# Mutating a minibinder against a GIY-YIG nuclease family protein

The starting design is a 78-residue minibinder modelled against a GIY-YIG nuclease family protein from Burkholderiaceae, possibly a single domain of it. All structures and binding effects described here are computed, not measured.

Target sequence: MTYYIYVLRLSGGNYYVGLTSGRPSRRIEQHGGRHGAAWTRLHPPLELVETIDTRTTDQEKASLHESMVTWKYMQRYGWQRVRGGYFCTCDEGATRKNLEAHGFFEAPLTRTR

Starting binder sequence: QPKTKKIKPDRPLTLKEFMDLADEFLAGESFTAMKTPKGELSIMLDDPDNPDAPFIADDADVTISQDKDGTVTIKRNN

Folding the sequences together gives this model.
């Protein structure tokens, strides 16, 4: 079975990007309860924004894809409001250090024309 | 044209230099790049009609890496 990426819009303008081999709709239900991620417990989910079929059964490739989606959401909405993939720790300081290690704040890892 | 390009610099390249190579290789394309935990640069092309949309590829579109011999490989994944 392939992995699916799902993106949740949360309260307060926050977002969560997750990865599952199960149904994305079930993951939304889990995030609404005690089995959700720490981020979605702090910022209750409001809606499923989208799902993306990674088309891979390789967890490492799927996690890379998930992390790049998280990265793009971070650029659009602000990294402080987004968690997922490699960047799923709630702590803002730890998240910033992880983003630094991946080059997020070095010039420029995004080109738009 | 699909391609692999190899370059033999005399030293390890910096992240900025990897990005300069990506810019040259992908001239005119909009893309997003991230340094992976393995030290590679993984690149996904943005959708030119909707640059804010999620990526359309199943895998990284381009990978740039440097091996122990110093050889840099730029590889386009179809």
């Amino acid at each position: 079975m392939t992995y699916y990426i799902y993106v949740l819009r949360l309260s307060g303008g926050n977002y969560y990007v997750g990865l599952t081999s199960g149904r994305p709709s079930r993951r939304i239900e889990q995030h609404g309860g005690r089995h959700g991620a720490a981020w979605t417990r702090l910022h209750p989910p409001l809606e499923l924004v989208e799902t993306i079929d990674t088309r891979t059964t390789d967890q490492e490739k799927a996690s890379l894809h998930e992390s790049m989606v998280t990265w793009k959401y971070m650029q659009r909405y602000g990294w402080q409001r987004v968690r997922g993939g490699y960047f799923c720790t709630c702590d803002e300081g730890a998240t910033r250090k992880n983003l630094e290690a991946h080059g997020f704040f070095e010039a420029p890892l995004t080109r738009t024309r | 044209q699909p391609k692999t390009k190899k370059i033999k610099p005399d030293r390890p390249l910096t992240l900025k230099e990897f990005m300069d190579l990506a810019d040259e290789f992908l001239a005119g394309e909009s893309f997003t790049a991230m340094k992976t935990p393995k030290g590679e640069l993984s690149i996904m092309l943005d959708d030119p009609d909707n640059p804010d949309a999620p990526f359309i590829a199943d895998d990284a579109d381009v990978t740039i890496s440097q091996d122990k011999d110093g050889t840099v490989t730029i590889k386009r994944n179809n």

The binder lays its second and third strands across a target helix, with binder Met34 and Met44 meeting target Met68. The second strand also makes backbone hydrogen bonds to target His102, Leu109 and Arg111. The binder's first helix lies against target Leu109 and Arg111, while a long binder loop reaches target Ile52, Arg55 and Lys72. Each candidate mutates the running best, initially this design, and is compared with it.

## 1. S42M

Binder Ser42, on the third strand, rests against target Leu64. With methionine there, predicted affinity is about the same, and the mutation is dropped. The longer side chain still meets only target Leu64, and contacts gained elsewhere come with lost hydrogen bonds to target Trp71 and Lys72.

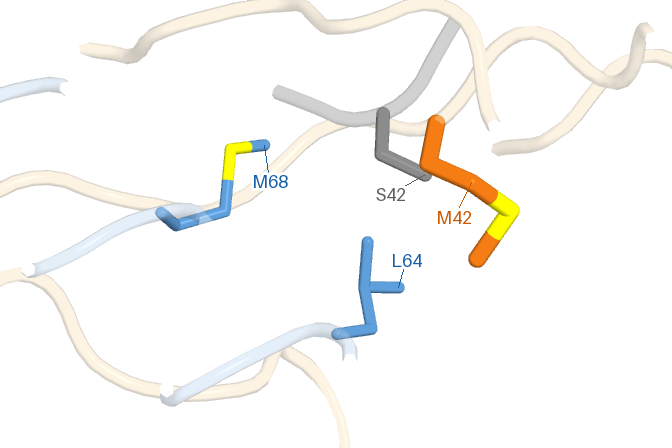
S42M near target Leu64 and Met68, with the old side chain gray, the new one orange and target residues blue. Only one of the repeated predictions is pictured each time, with dashes for its possible hydrogen bonds; the text follows the consensus of the predictions, so the two can differ.

## 2. K35R and S42N

Binder Lys35, on the second strand, lies against target His102 and pairs with its backbone, while binder Ser42 touches target Leu64. The candidate is predicted to bind more weakly. It cannot be placed reliably on the target, so contacts offer no explanation, and neither mutation can be singled out.

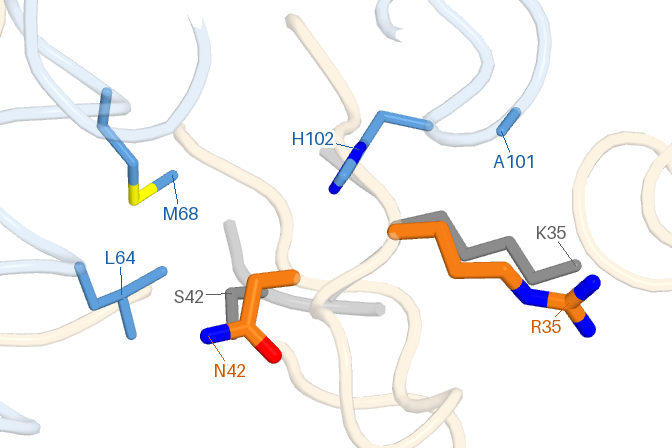
K35R and S42N with target Leu64, Met68, Ala101 and His102.

## 3. K35E

This mutation reverses the charge of binder Lys35, beside target His102. Predicted affinity is far lower, and the binding geometry becomes uncertain. Since the mutation stands alone, the loss belongs to this position. Repulsion from acidic target residues nearby, such as Glu106, is one possible cause.

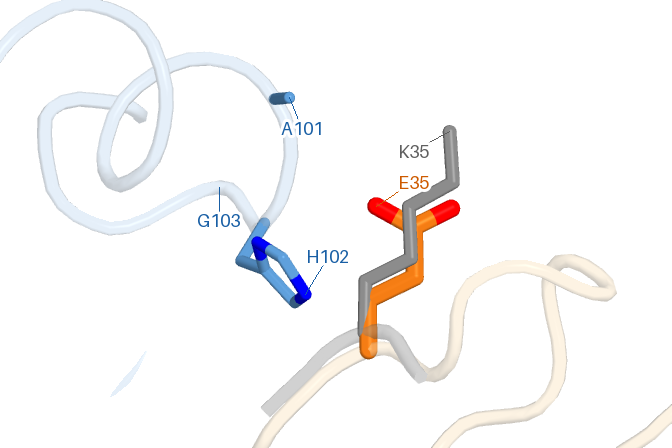
K35E laid onto the earlier design's pose, near target Ala101, His102 and Gly103.

## 4. E29Q, F31M and M34L

Binder Glu29 grazes target Arg111, and binder Phe31 both lies against that arginine and pairs with its backbone. Binder Met34 nestles among target Ser67, Met68, Trp71, Tyr86 and Phe87. Together the mutations are predicted to impair binding, and no dependable arrangement emerges. Branched leucine may fit the pocket less well than flexible methionine, although the other mutations could be responsible.

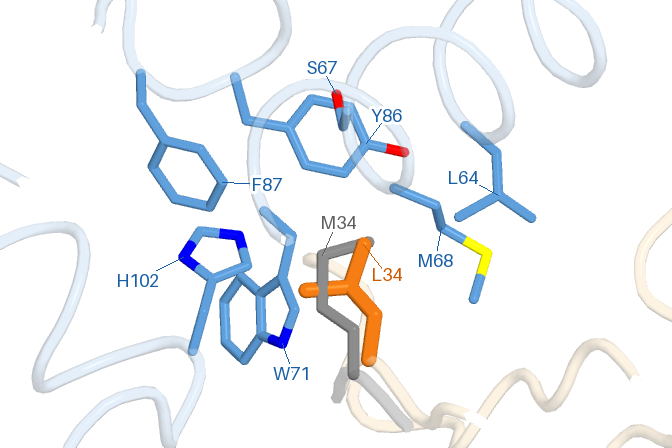
M34L among target Leu64, Ser67, Met68, Trp71, Tyr86, Phe87 and His102.

## 5. F31V and M34F

Valine shortens binder Phe31, beside target Arg111, and phenylalanine replaces binder Met34 in its largely aromatic pocket. This candidate is expected to be a much weaker binder. Its position on the target is unresolved, so crowding by the rigid ring is only a conjecture.

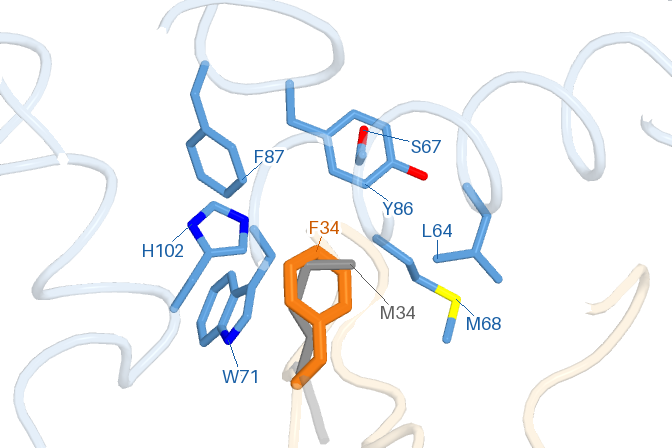
M34F among target Leu64, Ser67, Met68, Trp71, Tyr86, Phe87 and His102.

## 6. F31Y, S42Y and F55P

Binder Phe31 engages target Arg111, binder Ser42 touches target Leu64, and binder Phe55, in the long loop, covers target Met68, Val69 and Lys72. The candidate is predicted to bind more tightly and becomes the running best.

Binder Tyr31 only brushes target Pro108, but binder Tyr42 spans target Leu64 and Met68. Binder Pro55 stays against target Met68 and Val69 and gains a backbone hydrogen bond to target His65, while binder Thr32 hydrogen-bonds to target Lys72. Broader nonpolar coverage and a stiffer loop may both help, though their contributions cannot be separated.

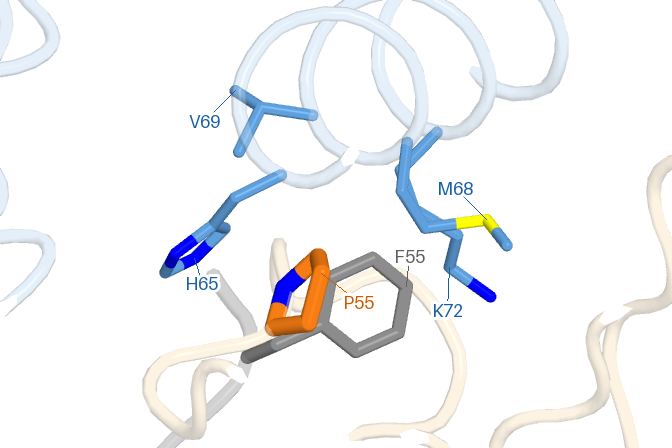
F55P with target His65, Met68, Val69 and Lys72.

## 7. I56K and D59N

In the long loop, binder Ile56 lightly touches target Ile52, Asp53 and His65, and binder Asp59 forms a salt bridge with target Lys61. Predicted affinity is higher, and both mutations are carried forward. Binder Lys56 lies along target Ile52 and forms a salt bridge with target Glu50, whereas binder Asn59 has no lasting partner. Lysine's hydrocarbon stem and charged tip plausibly suit this mixed surface, but its effect is not isolated.

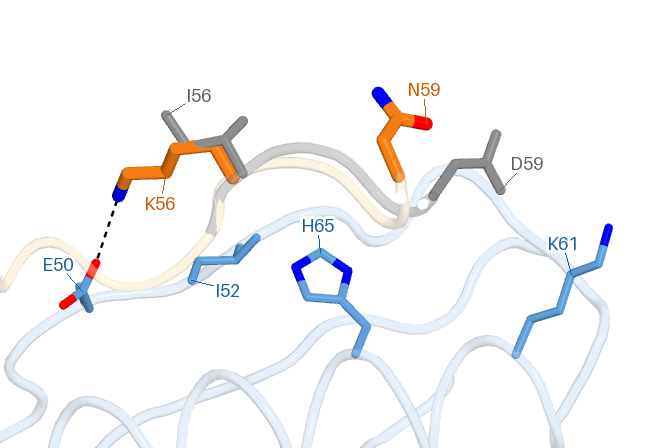
I56K and D59N with target Glu50, Ile52, Lys61 and His65.

## 8. M34F, M44L and K56S

Binder Met34 fills its pocket, binder Met44 touches target Met68, and binder Lys56 engages target Glu50 and Ile52. Replacing all three is predicted to impair binding severely. Binder Phe34 gains target Leu64 but loses Phe87, binder Leu44 keeps target Met68, and binder Ser56 gives up both of lysine's partners. Every replacement of Met34 so far accompanies a predicted loss, suggesting a shape-selective pocket, although none is made alone.

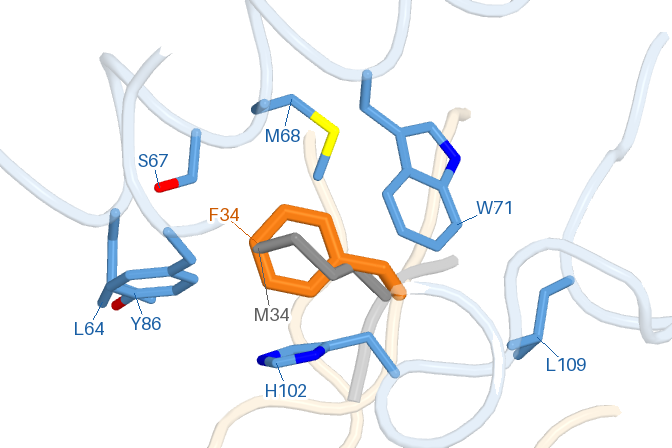
M34F among target Leu64, Ser67, Met68, Trp71, Tyr86, His102 and Leu109.

## 9. L15Y and K35Q

Binder Leu15, in the first helix, now rests against target Glu106, and binder Lys35 still pairs with target His102. The result is expected to be a weaker binder. Binder Tyr15 adds a hydrogen bond to the backbone of target Gly103, and binder Gln35 preserves the pairing. The salt bridge from binder Lys38 to target Glu60 disappears, however, as does close contact between binder Thr32 and target Lys72; these losses may outweigh the gains.

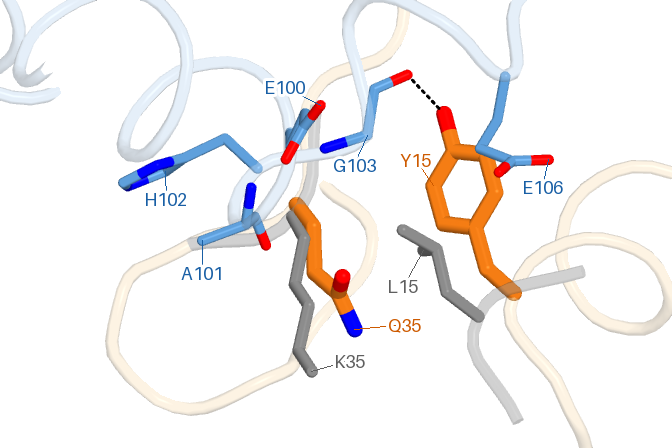
L15Y and K35Q with target Glu100, Ala101, His102, Gly103 and Glu106.

## 10. D46W

Binder Asp46, in the loop after the third strand, forms salt bridges with target Lys72 and Arg111. With tryptophan, the design is predicted to bind much more weakly. The ring settles against target Thr110, the binder shifts, and binder Thr32 loses its hold on target Lys72. A small acid probably anchors these basic side chains in a way that a bulky neutral ring cannot.

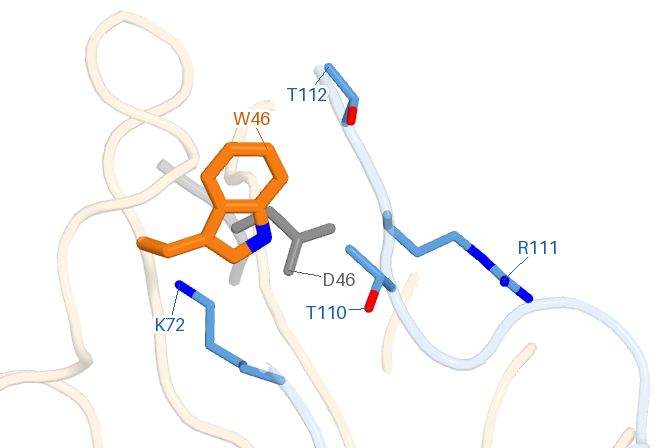
D46W with target Lys72, Thr110, Arg111 and Thr112.

## 11. F18Q

Binder Phe18, in the first helix, makes no persistent contact with the target. Glutamine here is predicted to improve binding and joins the running best, although it too stays clear of the target. Binder Met19 now meets target Leu109 and binder Ala57 meets target Thr54 and Arg55, while binder Lys56 loses its salt bridge. The effect is presumably indirect, perhaps through how the helix sits.

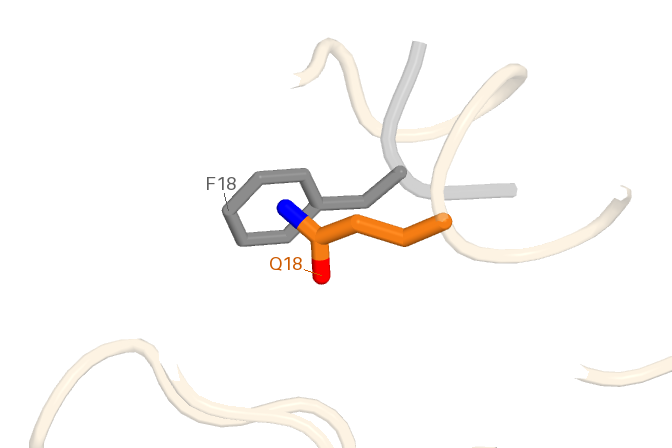
F18Q, with no target residue close enough to be drawn.

## 12. D52Y and K56Y

Binder Asp52 skims target Lys72, and binder Lys56 now only brushes target Ile52 and His65. Two tyrosines leave predicted affinity essentially unchanged and are not retained. Binder Tyr52 meets target Arg76, binder Tyr56 meets target Ile52, and the second strand regains backbone bonds to target Leu109 and Arg111. These added contacts do not explain the level outcome.

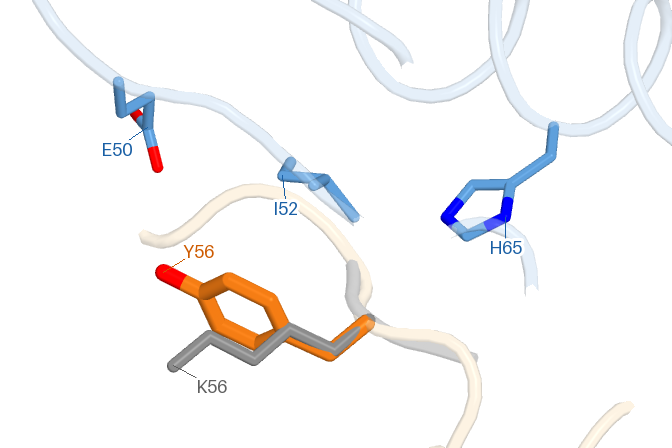
K56Y with target Glu50, Ile52 and His65.

## 13. K35M and D52N

Both mutations remove a charge, from binder Lys35 against target His102 and from binder Asp52 near target Lys72. The candidate is predicted to bind about as tightly as the running best, which stands. Binder Met35 keeps lysine's contacts, and binder Asn52 remains peripheral. Position 35 therefore seems not to require a positive charge; a long, unbranched, largely nonpolar chain may suffice.

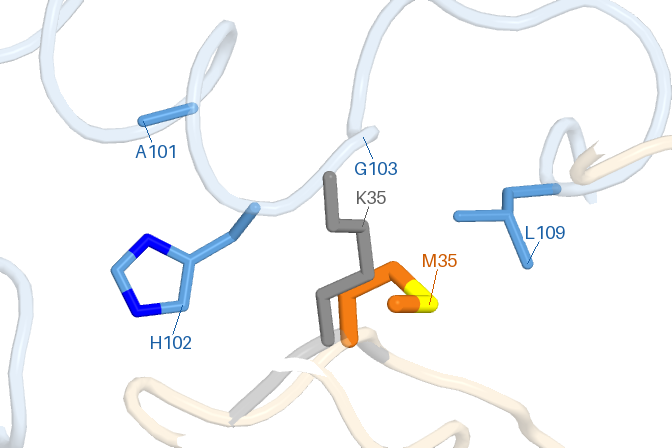
K35M with target Ala101, His102, Gly103 and Leu109.

## 14. K35R, M44P and D58S

Binder Lys35 pairs with target His102, binder Met44 touches target Met68, and binder Asp58 forms a salt bridge with target Arg55. Predicted affinity is much lower. Binder Arg35 and Pro44 keep their partners, but binder Ser58 loses the bridge. Proline lacks a backbone amide hydrogen and may disturb the third strand, although arginine, also present in candidate 2, could contribute.

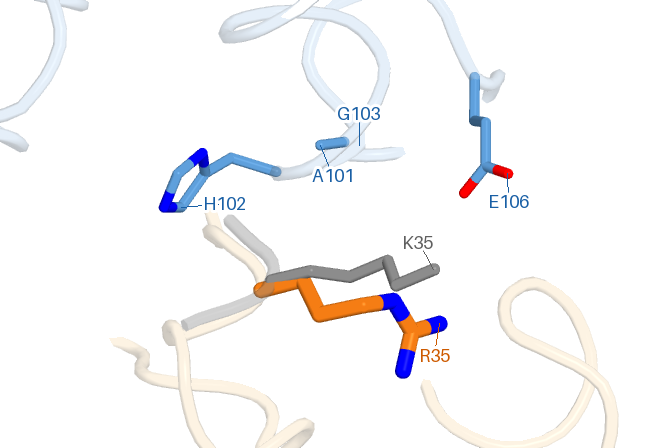
K35R with target Ala101, His102, Gly103 and Glu106.

## 15. L15R, P37W and A53Y

Binder Leu15 touches target Glu106, binder Pro37 rests against target Tyr86, and binder Ala53 grazes target Lys72. With larger residues at all three sites, the candidate is expected to be a far weaker binder. No trustworthy placement results, so the cause is unknown; crowding near target Tyr86 is one possibility.

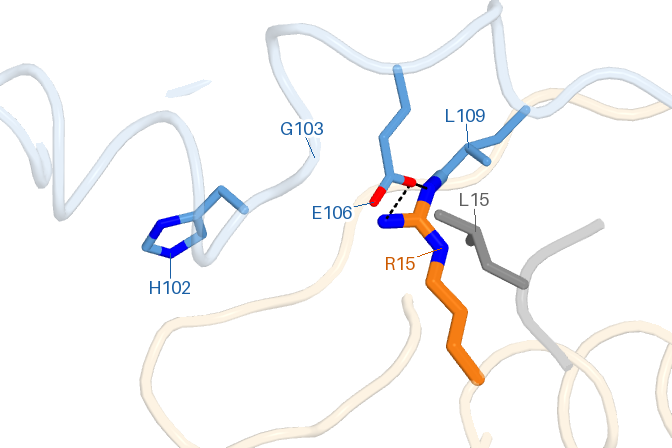
L15R with target His102, Gly103, Glu106 and Leu109.

## 16. L15F, D23E and E29A

Binder Leu15 meets target Glu106, binder Asp23 forms a salt bridge with target Arg111, and binder Glu29 has no stable partner. The mutations make little difference to predicted affinity and are set aside. Binder Phe15 and Ala29 scarcely reach the target, and binder Asp58 and position 23 both lose their salt bridges. New hydrogen bonds from the second strand to target Pro108 and Leu109 may compensate.

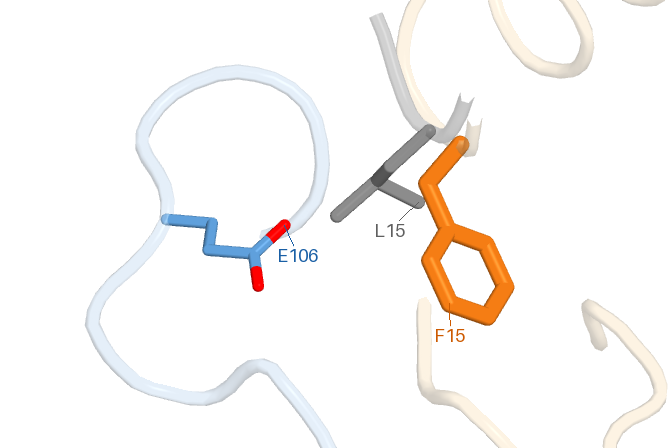
L15F beside target Glu106.

## What the predictions favor

The best design overall is candidate 11, which carries F18Q, F31Y, S42Y, F55P, I56K and D59N. It is predicted to bind far more tightly than the starting design, and its interface is modelled with confidence.

Final binder sequence: QPKTKKIKPDRPLTLKEQMDLADEFLAGESYTAMKTPKGELYIMLDDPDNPDAPPKADNADVTISQDKDGTVTIKRNN

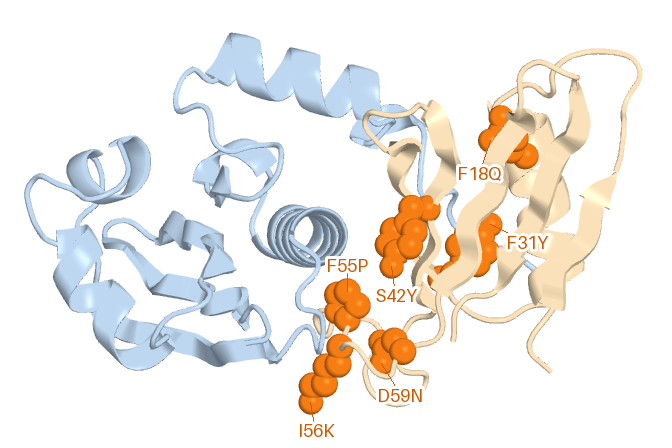
The whole final complex, with the target pale blue, the binder pale orange and side chains that differ from the start as orange spheres.

The predictions favor nonpolar coverage of the target helix around Leu64, Met68 and Val69, supplied by binder Tyr42, Met44, Pro54 and Pro55, with flexible binder Met34 in the pocket beside target Trp71, Tyr86 and Phe87. Binder position 35 pairs with the backbone of target His102 and accepts lysine or methionine. Target Lys72 appears to want a small acid at binder position 46, supported by a hydrogen bond from binder Thr32. Peripheral salt bridges and binder positions 52 and 56 seem more adaptable, and away from the interface, glutamine is favored over phenylalanine at binder position 18.

The clearest things to avoid are glutamate at binder position 35 and tryptophan at 46, each predicted to be very costly alone. Replacing binder Met34, placing proline in the third strand and enlarging binder Pro37 also look unfavorable, though that evidence comes only from combined mutations.